Biochemist: A binder has to cover greasy side chains without stranding the polar groups beside them. This site, on a bacterial anti-sigma factor antagonist, is mostly helical and mixes leucines and isoleucines with asparagines and charged residues. What should a nanobody offer it?

The target: MQTKDNVQHTEHGPFSYKVLDKSAKDASGKDVNYSEVAVTGKLEFLSGSELEKNFCDIIELKSDRLVVNLKDVSFINSLGLNFLLNEYEKCQKKNIKFFISNTGSYVMKVFTITRLDTIFKLLKDGSECVGNS

The starting nanobody: EVQLVESGGGLVQAGGSLRLSCVASGISIKGAVMAWYRQPPGNERDWVATILRRVTIYADSVKGRFTVSRDNAKNTLYLQMNSLEPEDTATYYCWDVMRDIWGQGTLVTVSS

Folding the sequences together gives this model.
Amino acid sequence: MQTKDNVQHTEHGPFSYKVLDKSAKDASGKDVNYSEVAVTGKLEFLSGSELEKNFCDIIELKSDRLVVNLKDVSFINSLGLNFLLNEYEKCQKKNIKFFISNTGSYVMKVFTITRLDTIFKLLKDGSECVGNS
Amino acid sequence: EVQLVESGGGLVQAGGSLRLSCVASGISIKGAVMAWYRQPPGNERDWVATILRRVTIYADSVKGRFTVSRDNAKNTLYLQMNSLEPEDTATYYCWDVMRDIWGQGTLVTVSS
């Protein structure tokens, strides 16, 4: 797997993110590209107007697969959940496969109690996004 | 003060309908993750439904019979319950999931 760092760091309150270009081998051994957005901090207090640009718009020229890596996300509020749902829906409209990976125990509990775990494709590792789906 | 207040419960015969309301004060429920739970007599609270901004998810036992809606202007969450069965008898609670705020509940009794 070849990883390229295409880092964008923004100040949206208490979180930051960077965009990574990655690849992994599918079941047949073919290299498949995907984009990863690694988020750090607390997904909260997001403004809709400040986030009119979404992850799939920012990285849209690189892949038909987007993985949002939540490994370093310690907290998420209702605006953060709505943001992820909006990203999911925009990716669906653009025919980009949307995945969430590396979710920690707190955020996984939030996904479970809100039932977003029935909507989001949750991966243990982002490279799993190159499987069938 | 922040409050969620449910209303609309009562006695209804099997096959009937009720609409529950959950009025919020002190907070706005616009865009909030809200849920309905119910507690049958002598049992723990069971999940009924969750509403996000544009998506509603239902427990299998109520799917097709219950509908959640939200009126942002009235700061009110609704649960429309149709084709009620005696097994739907419970105290129904609304919950602001992310703020962890519960209402005090409204009793629904479905007679056979």

Structural biologist: We can compare variants, though the structures and the effect of every swap come from computational prediction, not measurement. Each round is judged against the parent, the best design so far. Numbering runs sequentially along each chain, not by an antibody scheme.

Biochemist: Start with A32L, in the binder's CDR1.

Structural biologist: A32 only grazes target S78. Predicted affinity holds level, so the parent stays. Leucine grazes S78 too, and although binder V33 adds contacts with target S78 and L81, the extra bulk brings no evident benefit.

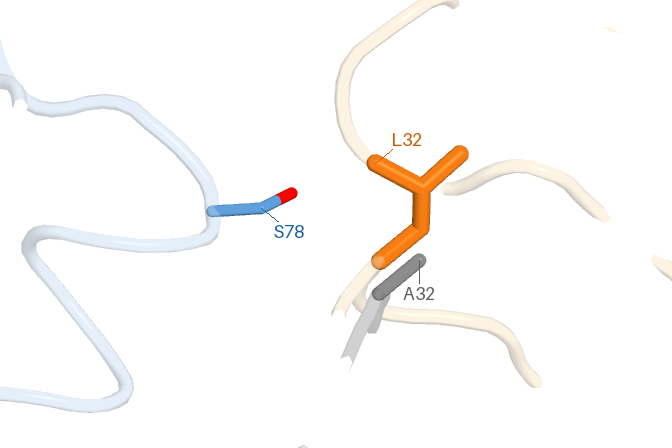
A32L beside target S78, with the old side chain gray, the new one orange and target residues blue. Each close-up shows one of several predicted models, with close polar atoms joined by dashes; some don't hold up in repeat predictions, and the text doesn't count them.

Biochemist: What about G31L together with L52W?

Structural biologist: G31 brushes target S78 and N82, while L52, in CDR2, rests against L85 and L116. Predicted affinity falls, and both swaps are dropped. The model cannot place this variant reliably. Both side chains grow, so crowding is plausible, but neither can be singled out.

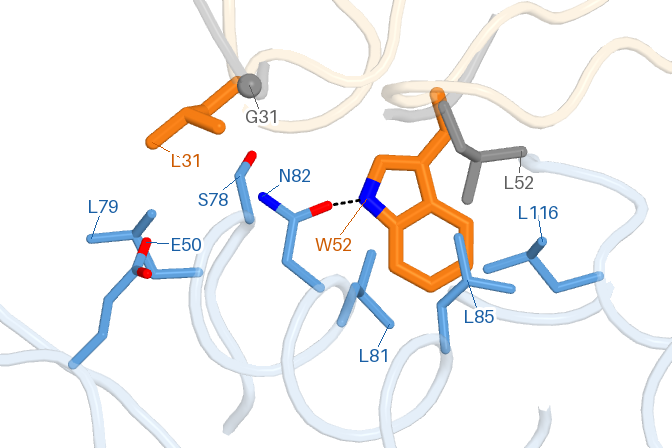
G31L and L52W with target S78, N82, L85 and L116.

Biochemist: And R53N, in CDR2?

Structural biologist: R53 makes only glancing contact with target N82. By the model, the variant is more likely to bind, and it becomes the parent. N53 hydrogen-bonds to target N86. A short, neutral amide probably suits this asparagine-bearing stretch of helix better than a long, positive side chain.

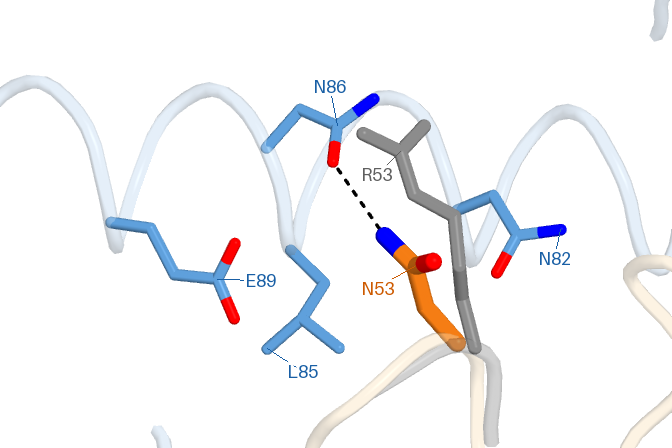
R53N among target N82, L85, N86 and E89.

Biochemist: How does L52A with V55L fare?

Structural biologist: In this parent, L52 lies against target L81, L85 and L116, and V55 against L85 and I119. Predicted affinity rises, and both swaps carry forward. A52 scarcely reaches L85 and L116, L55 keeps I119, and binder N53 now leans on L85. A smaller residue at 52 may let CDR2 settle differently against the helix, though the credit belongs to the pair.

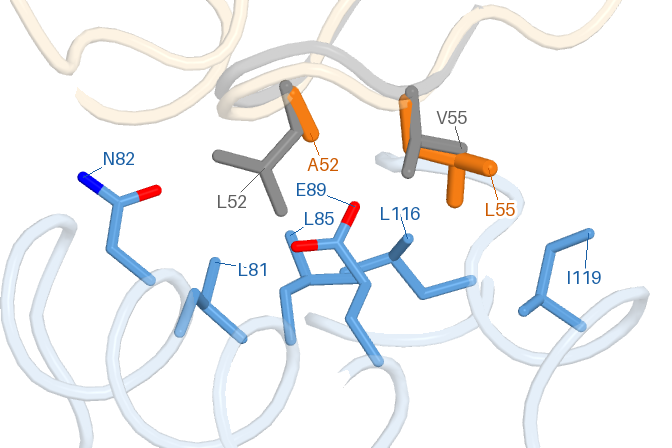
L52A and V55L with target L81, L85, L116 and I119.

Biochemist: What does A52E do?

Structural biologist: A52 sits at the edge of contact with target L85 and L116. Predicted affinity falls sharply, so alanine stays. No dependable pose emerges, but the likely trouble is a carboxylate among leucines, where it would shed water and find no compensating partner.

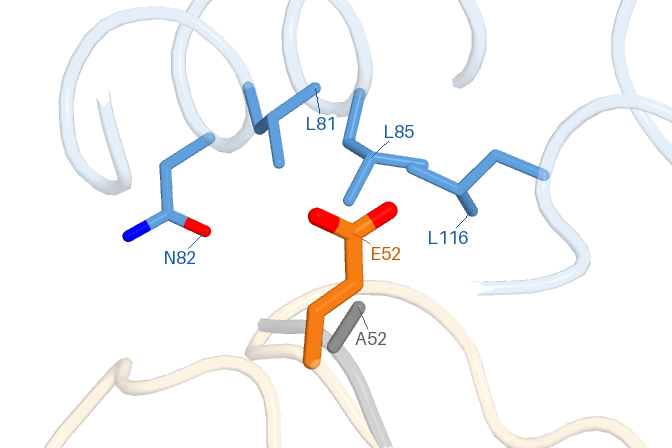
A52E laid onto the parent's pose, near target L81, N82, L85 and L116.

Biochemist: And next door, R54K?

Structural biologist: R54 forms a salt bridge with target E89. The model finds the variant about as likely to bind, and arginine is retained. K54 has no persistent target contact, and binder N53 loses its packing against N82. That suggests the salt bridge adds little, as is common for charge pairs open to water.

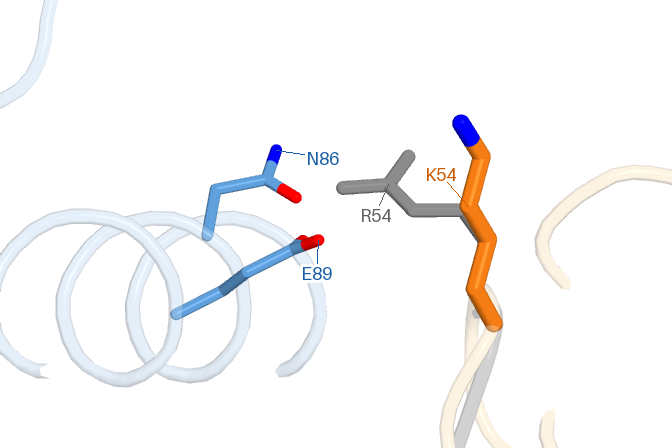
R54K with target N86 and E89.

Biochemist: What happens with N53K?

Structural biologist: N53 nestles against target N82 and L85 and hydrogen-bonds to N86. There is a large fall in predicted affinity, and the parent stands. K53 still meets N82, adding a backbone hydrogen bond, but gives up L85 and N86. New contacts from binder V33 and Y37 do not compensate. Since arginine also trails asparagine here, a long, positive side chain seems a poor match.

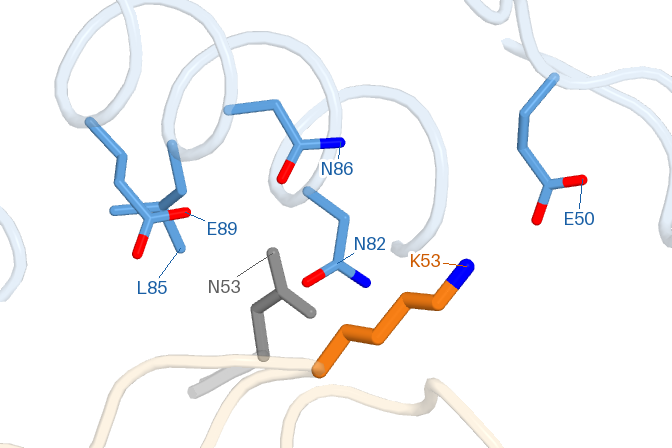
N53K with target N82, L85, N86 and E89.

Biochemist: Suppose R54K comes with V97M, in CDR3.

Structural biologist: R54 pairs with target E89, and V97 touches I113. This variant is much less likely to bind, by the model, and is set aside. K54 keeps the salt bridge this time. M97 leaves I113 for L81, V110 and T114, while binder M98 loses L81 and V110, and N53 loses L85. Binder Y37, T50 and W95 do gain contacts. As R54K alone is neutral, suspicion falls on M97, which may displace its neighbor from a hydrophobic patch.

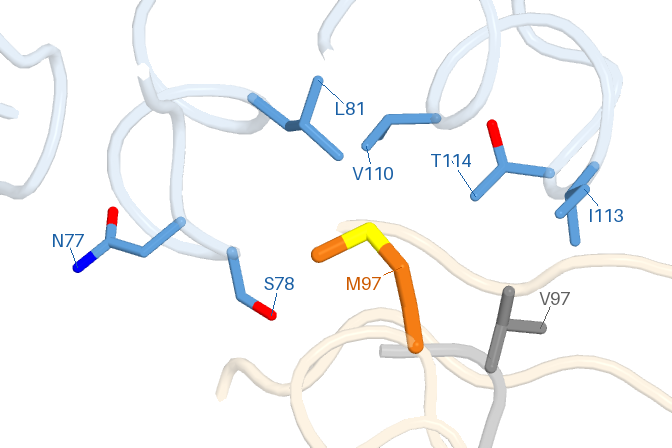
V97M with target L81, V110, I113 and T114.

Biochemist: How about I57E plus M98L?

Structural biologist: I57, in CDR2, lies along target R115 and I119, and M98 covers N77, L81 and V110. Predicted affinity falls steeply, and neither swap is kept. The pose is too uncertain to read contacts from. Glutamate may bring charge too near I119, or branched leucine may lack methionine's flexible reach; this round cannot separate the two.

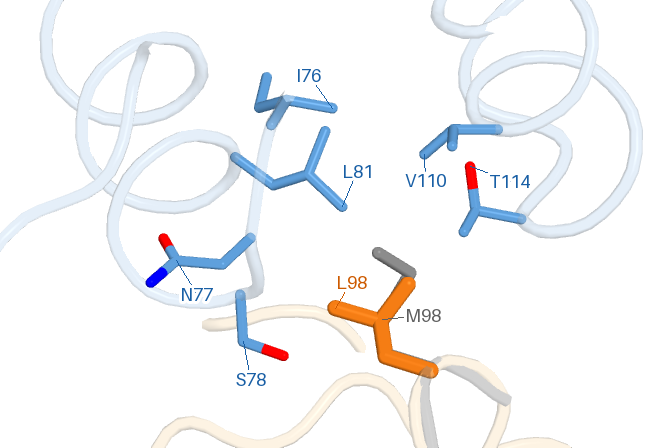
M98L superimposed on the parent's pose, with target N77, L81 and V110.

Biochemist: What comes of V97I?

Structural biologist: V97 rests on target I113. Here predicted affinity rises, giving a new parent. I97 holds I113 and adds T114, binder T50 hydrogen-bonds to the T114 backbone, and M98 picks up S78. Isoleucine keeps valine's branching near the backbone and adds one carbon, apparently enough to fill space without dislodging M98.

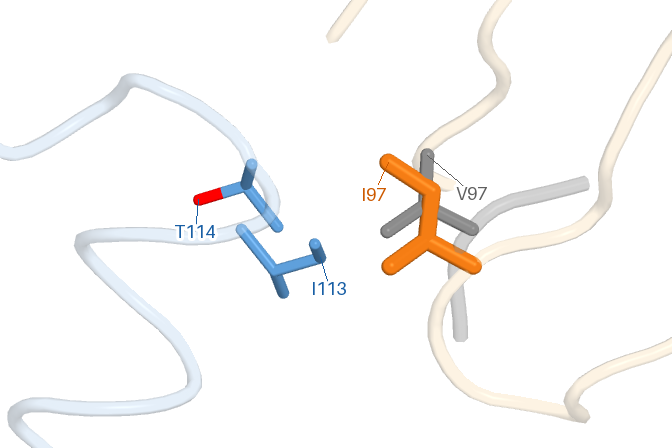
V97I beside target I113 and T114.

Biochemist: Take G31Q and T50W together.

Structural biologist: G31 now has a backbone hydrogen bond to target N82, and T50 has its bond to the T114 backbone. The model makes binding far less likely, so the parent is unchanged. It finds no convincing arrangement for the complex. Tryptophan removes threonine's hydroxyl and adds a large ring, while glutamine restricts a backbone that glycine left flexible. Either could spoil a close approach.

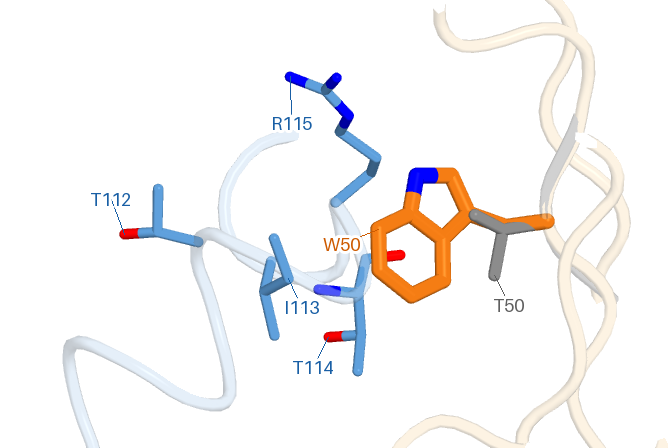
T50W laid onto the parent's pose, near target I113, T114 and R115.

Biochemist: What about A32G?

Structural biologist: A32 still just skims target S78. Predicted affinity is essentially unchanged, and alanine remains. Glycine skims S78 as well. With leucine also neutral, side-chain size seems to matter little here.

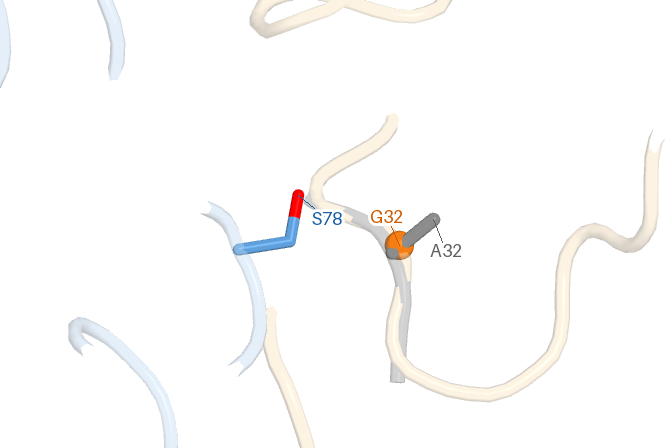
A32G next to target S78.

Biochemist: And N53Q?

Structural biologist: N53 contacts target N82 and L85, with its hydrogen bond to N86. By the model, binding is about equally likely, so asparagine stays. Q53 loses L85 and N86 but packs against N82 with a backbone hydrogen bond. Binder V33 gains contacts with S78, and M98 loses N77. Lysine makes much the same contacts at 53 and fares far worse, which points to its charge more than to the missing N86 bond.

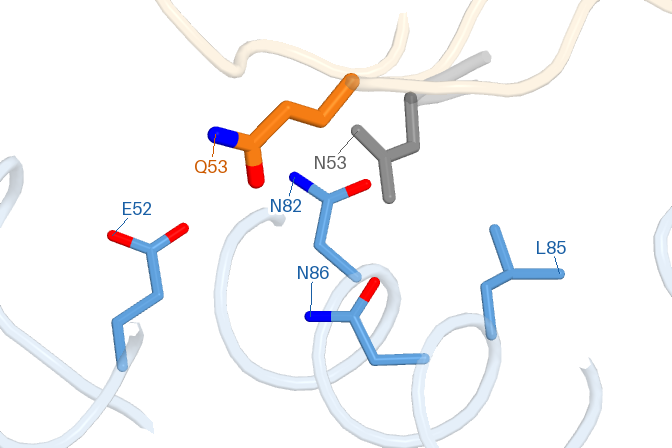
N53Q with target N82, L85 and N86.

Biochemist: What do N53Y and L55V do together?

Structural biologist: N53 has those same partners, target N82, L85 and N86, and L55 touches I119. Predicted affinity rises, and this becomes the parent. Y53 spreads over N82, L85 and N86 while still hydrogen-bonding to N86. V55 keeps I119, and binder I57 gains L116. Binder R54 loses a hydrogen bond to N86 and comes near the like charge of target K93. Tyrosine's broad ring and polar character plausibly suit this mixed surface, but its effect is not isolated from that of L55V.

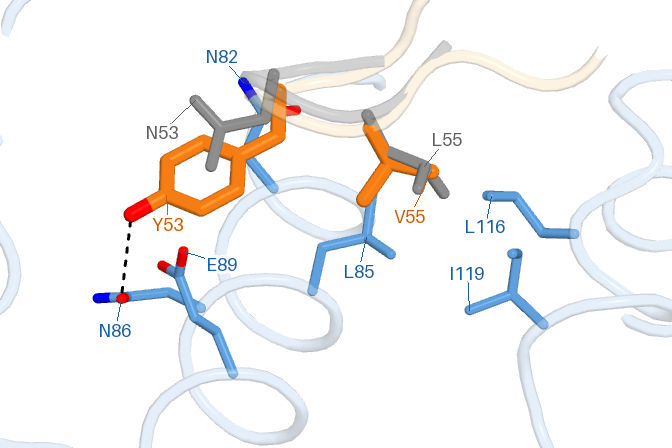
N53Y and L55V with target N82, L85, N86, L116 and I119.

Biochemist: How does A32Q with W95V turn out?

Structural biologist: A32 has its faint contact with target S78, and W95, in CDR3, leans on I113. Predicted affinity hardly moves, and neither swap is adopted. Q32 hydrogen-bonds to S78, while V95 makes no lasting contact. A gain may offset a loss, or both may be minor.

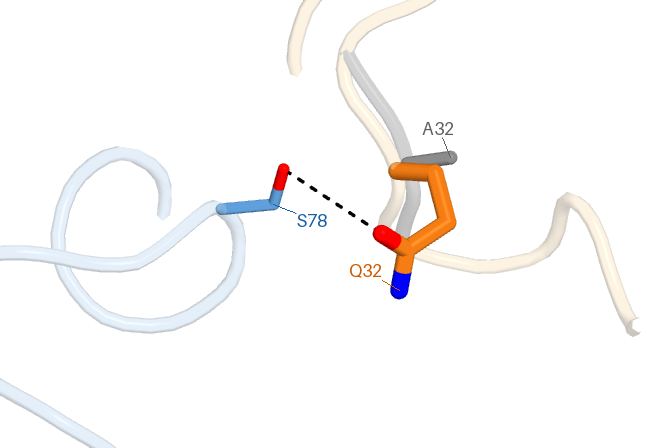
A32Q beside target S78.

Biochemist: And V55Y?

Structural biologist: V55 sits against target I119. The variant is no more or less likely to bind, by the model, so valine stays. Y55 reaches L85 and Y88 as well as I119. The contacts do not explain why that wider coverage brings no gain.

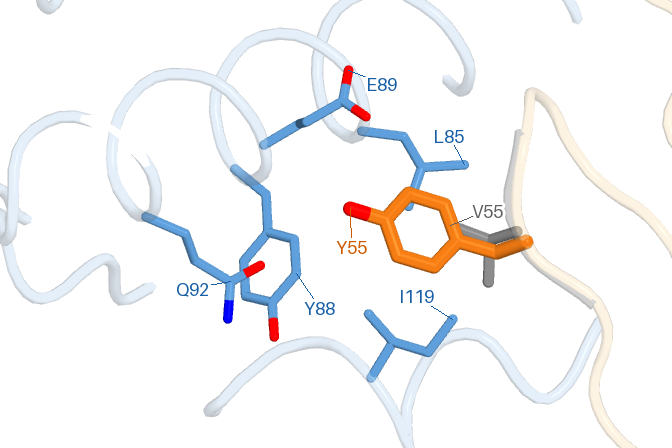
V55Y with target L85, Y88 and I119.

Biochemist: Which design comes out best overall?

Structural biologist: The parent from the N53Y and L55V round. It differs from the start by L52A, R53Y and V97I, with position 55 back to valine. Its predicted affinity is far above that of the start, and its interface is modelled with confidence.

Its sequence: EVQLVESGGGLVQAGGSLRLSCVASGISIKGAVMAWYRQPPGNERDWVATIAYRVTIYADSVKGRFTVSRDNAKNTLYLQMNSLEPEDTATYYCWDIMRDIWGQGTLVTVSS

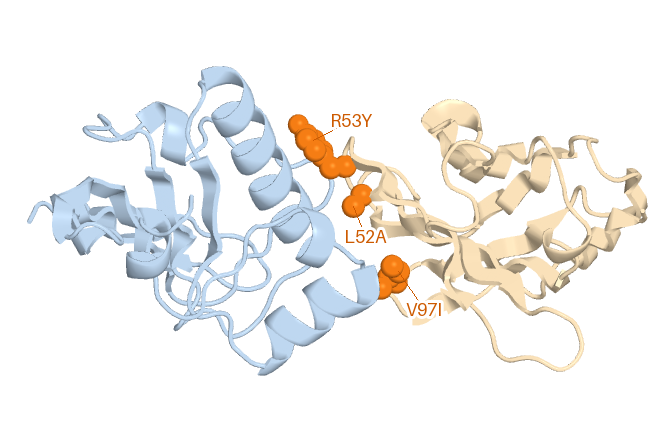
The whole final complex, with the target pale blue, the binder pale orange and side chains that differ from the start as orange spheres.

Biochemist: So what does this target want from a binder?

Structural biologist: The predictions favor well-fitted hydrophobic contacts from CDR2 and CDR3. In CDR3, that means isoleucine at 97 against target I113 and T114, leaving M98 room to cover L81 and V110. In CDR2, they favor a small, nonpolar residue at 52, with V55 and I57 over target I119 and L116. Position 53 does best with an uncharged, hydrogen-bonding side chain, here tyrosine, across N82, L85 and N86. The support for alanine and tyrosine comes partly from paired swaps.

Around these, binder G31 and T50 supply hydrogen bonds, V33 meets target S78 and T114, and framework W47 meets R115. Binder positions 32, 54 and 55 appear more tolerant.

The predictions argue against glutamate at 52, positive charge at 53 and probably methionine at 97. Bulk at 31, 50 or 52, and I57E with M98L, also look unfavorable, though only as tested in pairs. Extra contacts alone do not raise predicted affinity; the favored side chains match the surface they face and leave their neighbors' packing largely intact.